The target is the 3'-phosphoesterase domain of a bacterial protein of the DNA ligase D type. The site considered here spans several strands and their neighboring loops, mixing nonpolar side chains with polar and positively charged ones.

Target sequence: MNKHLRFVVHEHHATSLHWDFRLEMPEDSNDSTSTMILKSWAVPKGPPEKPNEKRLAIQTPDHAIEYIDFEGEIEEGNYGAGKVTIWDNGNYELEKRTDTEYKFTLKGKRLTGSYALFHPKTFQNNQFLFIKHTDQ

The first parent, an 88-residue minibinder: DEEEEEEEEEEEDEEEEEEDEEAEAFLMVAVEDAYDLFEEGNGFPKIYAELIESMFKKNPKFAKLLSRLSPKTFEYFLKLMAKFLKLQ

Here is the predicted structure of the unmutated complex.
Amino acid sequence: MNKHLRFVVHEHHATSLHWDFRLEMPEDSNDSTSTMILKSWAVPKGPPEKPNEKRLAIQTPDHAIEYIDFEGEIEEGNYGAGKVTIWDNGNYELEKRTDTEYKFTLKGKRLTGSYALFHPKTFQNNQFLFIKHTDQ
Amino acid sequence: DEEEEEEEEEEEDEEEEEEDEEAEAFLMVAVEDAYDLFEEGNGFPKIYAELIESMFKKNPKFAKLLSRLSPKTFEYFLKLMAKFLKLQ
């Protein structure tokens, strides 16, 4: 009964400053024994921090779970060159996961409360809206 | 039987309205985020160039979505388009 999944927000000082939001979860939503991965989104303005705040998030390739603790510099000439630091991290609770929607509660140092990532059907599959809900 | 057909048509119309509202909210946020980042001197990141191109080419309701934007958001969109064309 270990439902304490982890999340991380990497701050990435690359060509353009952005934040990478990553959620630990099983690769196959129908198989809890599948390989754990980091579902990942690039968030150019950073995750929503205020209630009812919305941000554009672009889903990027899954990362290996070991990347969750990464901090360091990626050398020039490599994909994603620049400095990466941990901006926030913690546990989270996954409440809903479908092809178009994730609902979850974050328990980070900066990000707390109820959030959603949702993909409009009429847009490309990697284009999500990242929303912080109003707390009760 | 006629009631079932009418209910199906009403349900389909309601689903389309929900999709339009979701797409409108997404367009509004994407336009405002891109404009803010450009005005802050962060340039026009490749992600936003790809997003703009996708909106033009792959959303069959794009003109309808544009007509639903607030005047402020539409002004931001026009400014972004002018800048995007200069970069090409």

Each mutant is compared with its parent, the best design so far. All structures and binding effects are computed, and would take experiments to confirm. The starting design has no reliably predicted position on the target.

## Mutant 1: F26R+I47F+N59Y

Computed binding goes down with F26R+I47F+N59Y. The changes put a charge in helix 1 and aromatic rings in helix 2 and a loop. Neither design docks convincingly, so contacts cannot explain the decline.

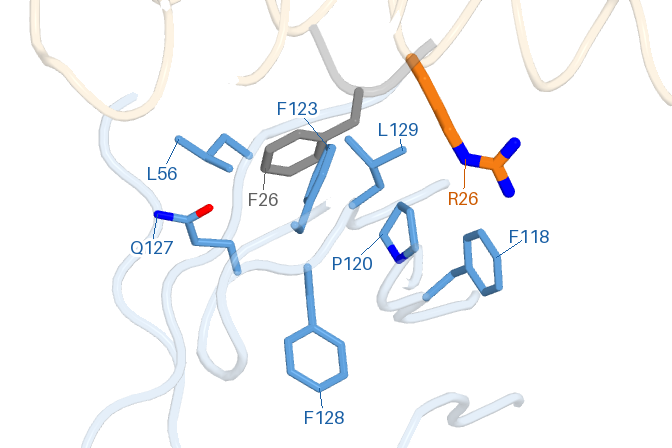
F26R, with the old side chain in gray, the new in orange, and target residues including Leu56, Phe123 and Leu129 in blue. In every panel, a dashed line is a polar contact in that particular model; the text follows the consensus of the predictions, so the two can differ.

## Mutant 2: E24L+A34G+L37F

E24L+A34G+L37F, all in helix 1, underperforms in silico. Glycine may destabilize the helix, but there is still no dependable interface to interpret.

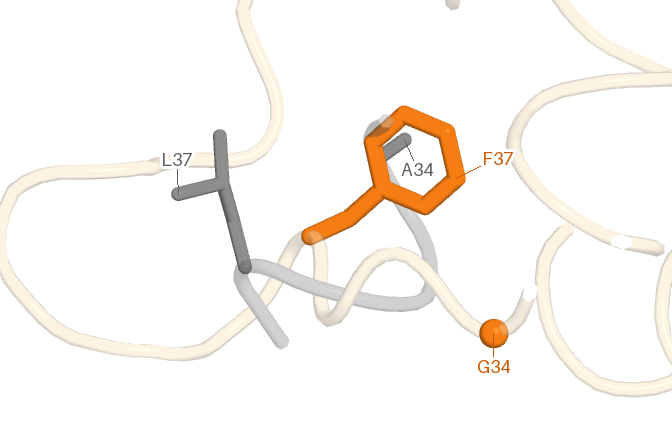
L37F and A34G, with the parent overlaid on the mutant's pose and no target residue near enough to draw.

## Mutant 3: A23V

With A23V, computed binding goes up sharply. The binder now takes a defined position, with Val23 in helix 1 against target Pro120 and Phe123. Valine's extra methyl groups probably fill space beside this nonpolar loop patch. This mutant becomes the parent.

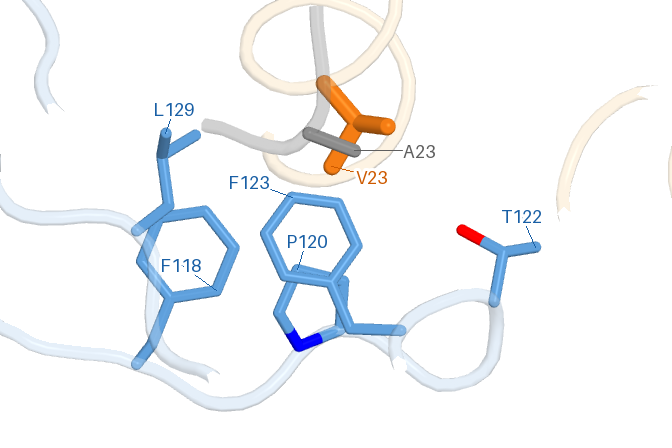
A23V near target Pro120 and Phe123, with the old binder overlaid on the new pose.

## Mutant 4: F26L

F26L underperforms badly in silico. The parent's Phe26, in helix 1, nestles among target Lys54, Arg55, Leu56, Phe123 and Leu129; with leucine, docking becomes uncertain. A smaller nonpolar side chain apparently cannot replace the broad ring.

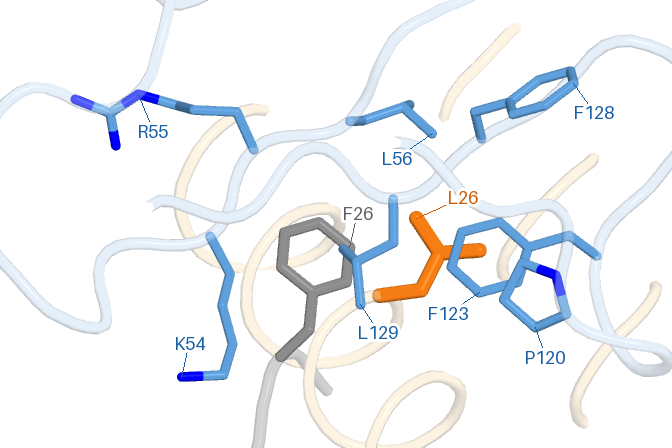
F26L overlaid on the parent's pose, among target Lys54, Leu56, Phe123 and Leu129.

## Mutant 5: L51I

L51I sends computed binding steeply down. Leu51 in helix 2 touches target Leu56 and Phe123, whereas the mutant has no reliable placement. Isoleucine only moves a branch point, and the contacts do not explain so large an effect.

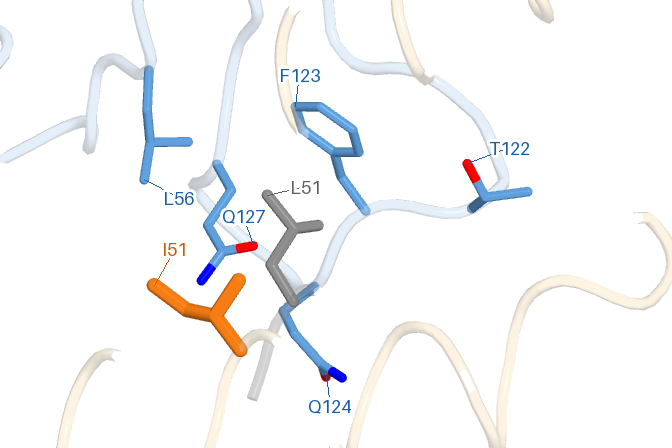
L51I overlaid on the parent's pose, near target Leu56, Phe123 and Gln127.

## Mutant 6: E22H

Computed binding goes far down with E22H. Glu22 in helix 1 forms a salt bridge with target Lys54 and lies against target Phe118 and Ile131. Histidine, mostly neutral, cannot supply that charge pairing, which may be why the defined pose disappears.

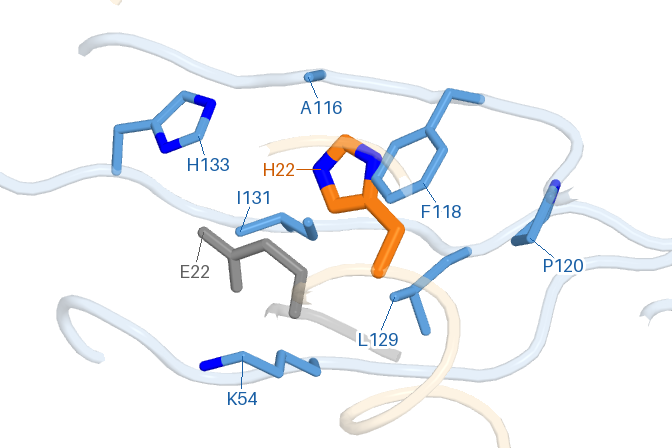
E22H overlaid on the parent's pose, beside target Lys54, Phe118 and Ile131.

## Mutant 7: K58I

The K58I mutant underperforms by a wide margin in silico. Lys58 in helix 2 rests against target Thr122, and isoleucine leaves the binder's position unresolved. A flexible, polar side chain may better suit this edge of the site.

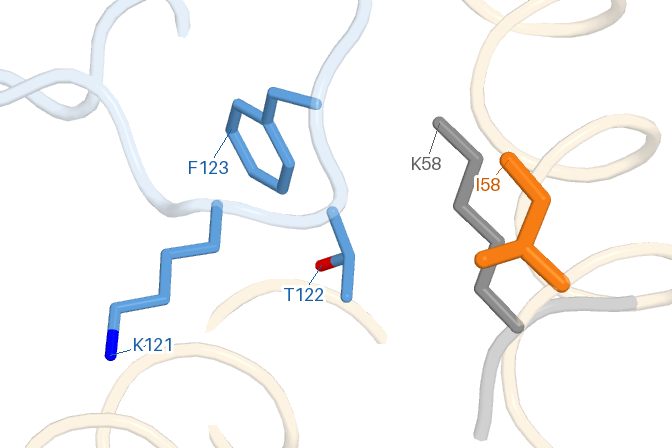
K58I beside target Lys121, Thr122 and Phe123.

## Mutant 8: L37Q

After L37Q, computed binding goes down sharply. Leu37 in helix 1 contacts target Lys45, probably along its hydrocarbon stem. Polar glutamine presumably suits that surface less well, and no clear docking remains.

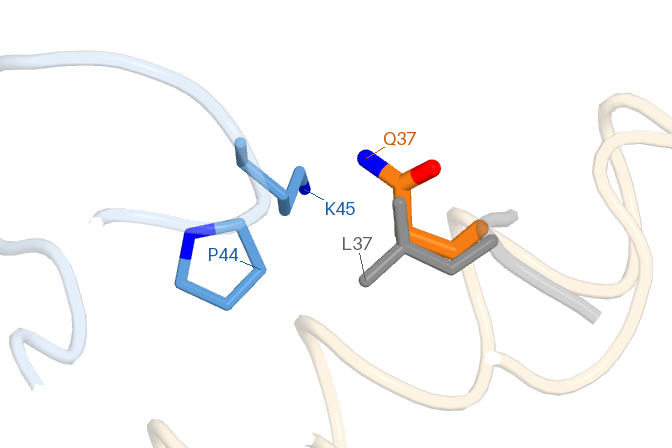
L37Q beside target Pro44 and Lys45.

## Mutant 9: L37F+P45A+N59Y

L37F+P45A+N59Y leaves computed binding about level. Phe37 keeps the contact with target Lys45 and adds target Pro44, while loop residue Tyr59 newly reaches target Thr122. Binder position 45, in helix 2, makes no lasting contact either way.

Elsewhere, binder Asn42 trades its hydrogen bond to the target's Leu17 backbone for one to Ser16. Binder Gly43 and Phe44 lose target Ser16 and Ile58, respectively. Gains and losses may cancel, and the parent stays.

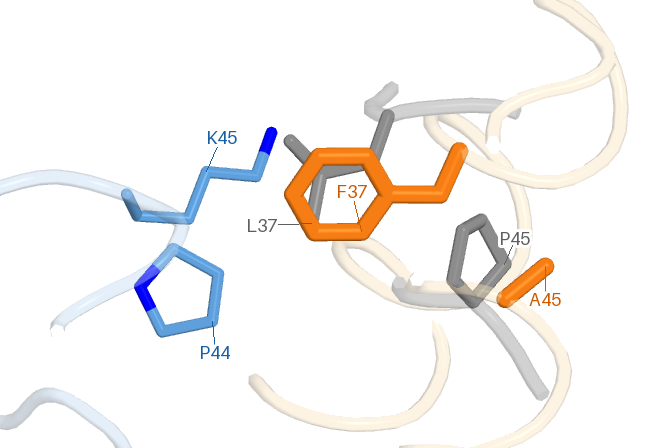
L37F and P45A, with target Pro44 and Lys45.

## Mutant 10: F44M

F44M underperforms in silico. Phe44 in helix 2 spans target Ser16, His18, Pro44 and Ile58, of which methionine retains only His18 and Pro44. The slimmer chain seems unable to cover the whole patch.

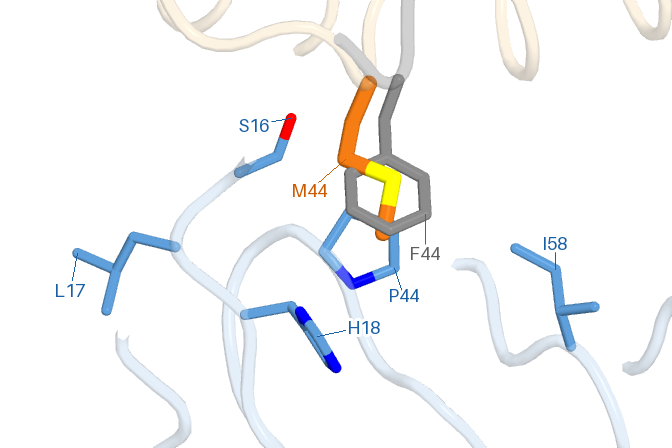
F44M among target Ser16, His18, Pro44 and Ile58.

## Mutant 11: E22L+A25T+F26L

Computed binding goes down heavily with E22L+A25T+F26L in helix 1. The binder shifts, and Leu22 keeps only target Phe118, losing the salt bridge. Leu26 touches just target Pro120 and Leu129, while Thr25 adds target Leu129 to alanine's contact with Lys54. Losing both the charge and the ring is a plausible cause, though their shares cannot be separated.

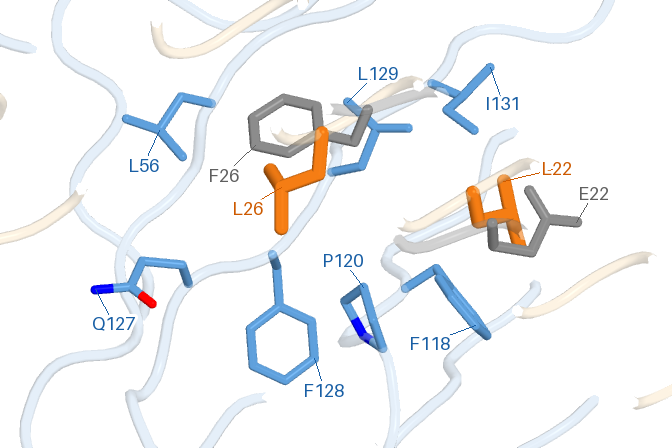
F26L and E22L near target Phe118, Pro120 and Leu129, with the parent overlaid on the new pose.

## Mutant 12: F44D

In silico, F44D greatly underperforms. The ring that covered target Pro44 and Ile58 gives way to a short, charged group, and the binder no longer docks reliably. Aspartate is costly to bury, which may explain a larger drop than with methionine.

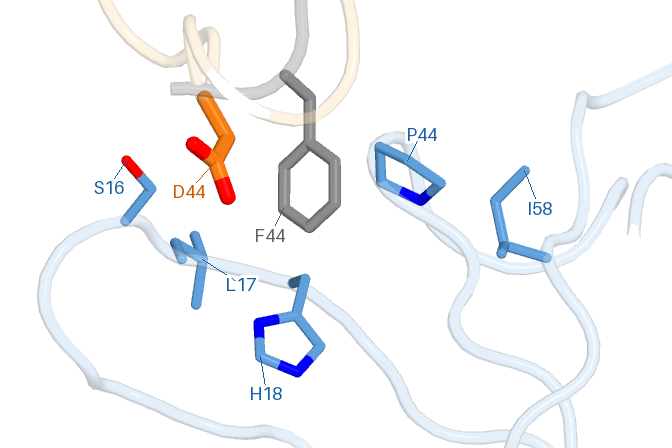
F44D with target Ser16, His18, Pro44 and Ile58.

## Mutant 13: L51I+K79E+L85A

L51I+K79E+L85A outperforms the parent in silico. Ile51 keeps target Leu56 and Phe123 and adds Gln127. Binder positions 79, in helix 4, and 85, in a loop, have no persistent target contact before or after. Binder Leu37 gains target Pro44, while binder Phe26 loses target Arg55 and binder Ser54 loses its hydrogen bond to the target's Thr122 backbone.

L51I alone sharply lowers computed binding, so its effect appears to depend on its companions, in a way the contacts do not reveal. All three changes pass into the new parent.

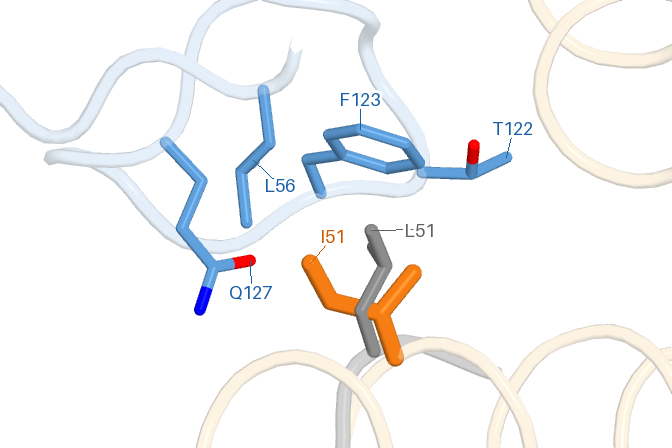
L51I with target Leu56, Thr122, Phe123 and Gln127.

## Mutant 14: A25T+F26L+D33E

With A25T+F26L+D33E in helix 1, computed binding goes down. Asp33 touches only target Lys45; the longer Glu33 also reaches target Arg55 and hydrogen-bonds to the target's Leu56 backbone. Thr25 adds target Leu129. However, the binder shifts, Leu26 retains only target Phe123, and binder Glu22 loses its salt bridge. These losses seem to outweigh the gains.

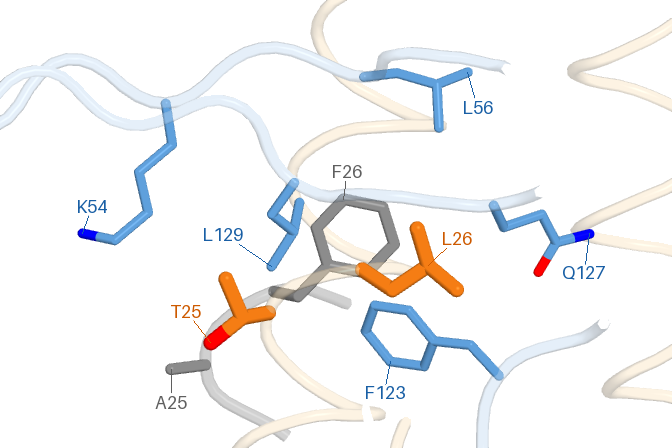
F26L and A25T near target Lys54, Phe123 and Leu129, with the parent overlaid on the new pose.

## Mutant 15: F26L+D33E+G43P

F26L+D33E+G43P underperforms severely in silico. Leu26 and Glu33 make the same contacts as in the previous mutant, and the Glu22 salt bridge again breaks. In helix 2, Gly43's backbone hydrogen bond to target Ser16 gives way to a proline that only grazes target Thr15 and Ser16. Proline's rigidity and missing amide hydrogen may add to the cost.

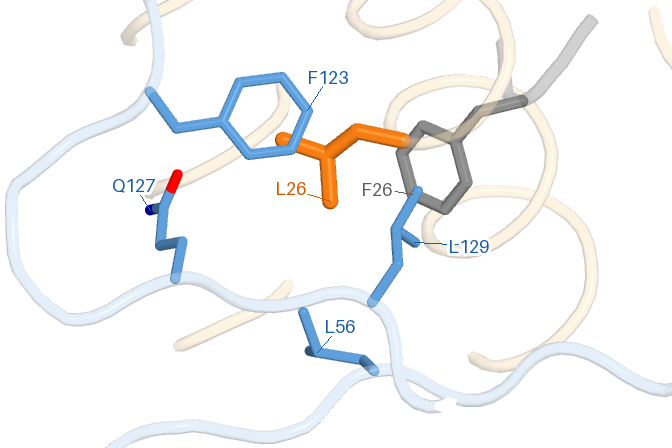
F26L near target Leu56, Phe123 and Leu129, with the parent overlaid on the new pose.

## Mutant 16: E19D+D33E+N42H

E19D+D33E+N42H takes computed binding far down. In helix 1, the shorter Asp19 loses target Phe118. Loop residue His42 gives up asparagine's contact with target Ser16 and its hydrogen bond to the target's Leu17 backbone. Glu33 gains target Arg55 and Leu56, but the binder shifts and Glu22's salt bridge is lost. Every mutant containing D33E loses that bridge, although none tests the change alone.

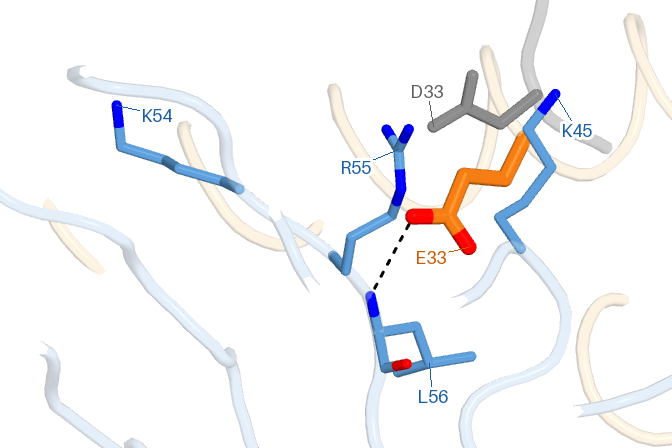
D33E with target Lys45, Lys54, Arg55 and Leu56.

## What this target wants

The best design is mutant 13, carrying A23V+L51I+K79E+L85A. It far outperforms the start in silico, and its interface is confidently predicted.

Final sequence: DEEEEEEEEEEEDEEEEEEDEEVEAFLMVAVEDAYDLFEEGNGFPKIYAEIIESMFKKNPKFAKLLSRLSPKTFEYFLELMAKFAKLQ

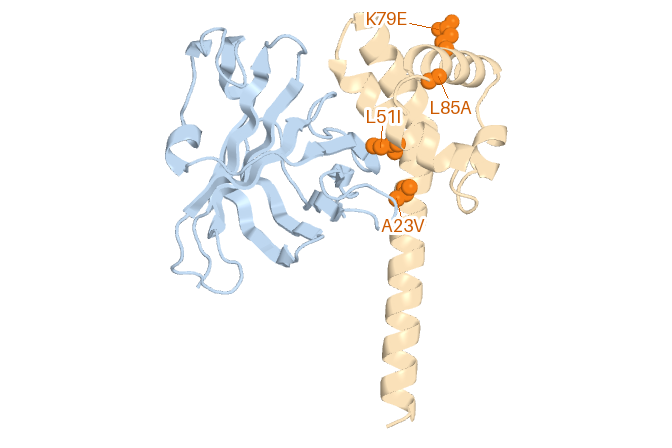
The final complex, with the target pale blue, the binder pale orange, and side chains that differ from the start as orange spheres.

The predictions favor a nonpolar core on binder helices 1 and 2: valine at 23 against target Pro120 and Phe123, phenylalanine at 26 among target Leu56, Phe123 and Leu129, and phenylalanine at 44 over target His18, Pro44 and Ile58. Binder position 37 appears to need a nonpolar side chain. At binder position 51, isoleucine is favored over leucine only alongside K79E+L85A.

Around this core, the favored design pairs binder Glu22 and Asp36 with target Lys54 and Lys45, respectively. It keeps hydrogen bonds from binder Asn42 and Gly43 to the target's Ser16–Leu17 loop, and retains lysine at binder position 58. The predictions argue against shrinking either aromatic anchor, putting polar groups at binder positions 37 or 44, or gaining new contacts at the expense of the Glu22 salt bridge.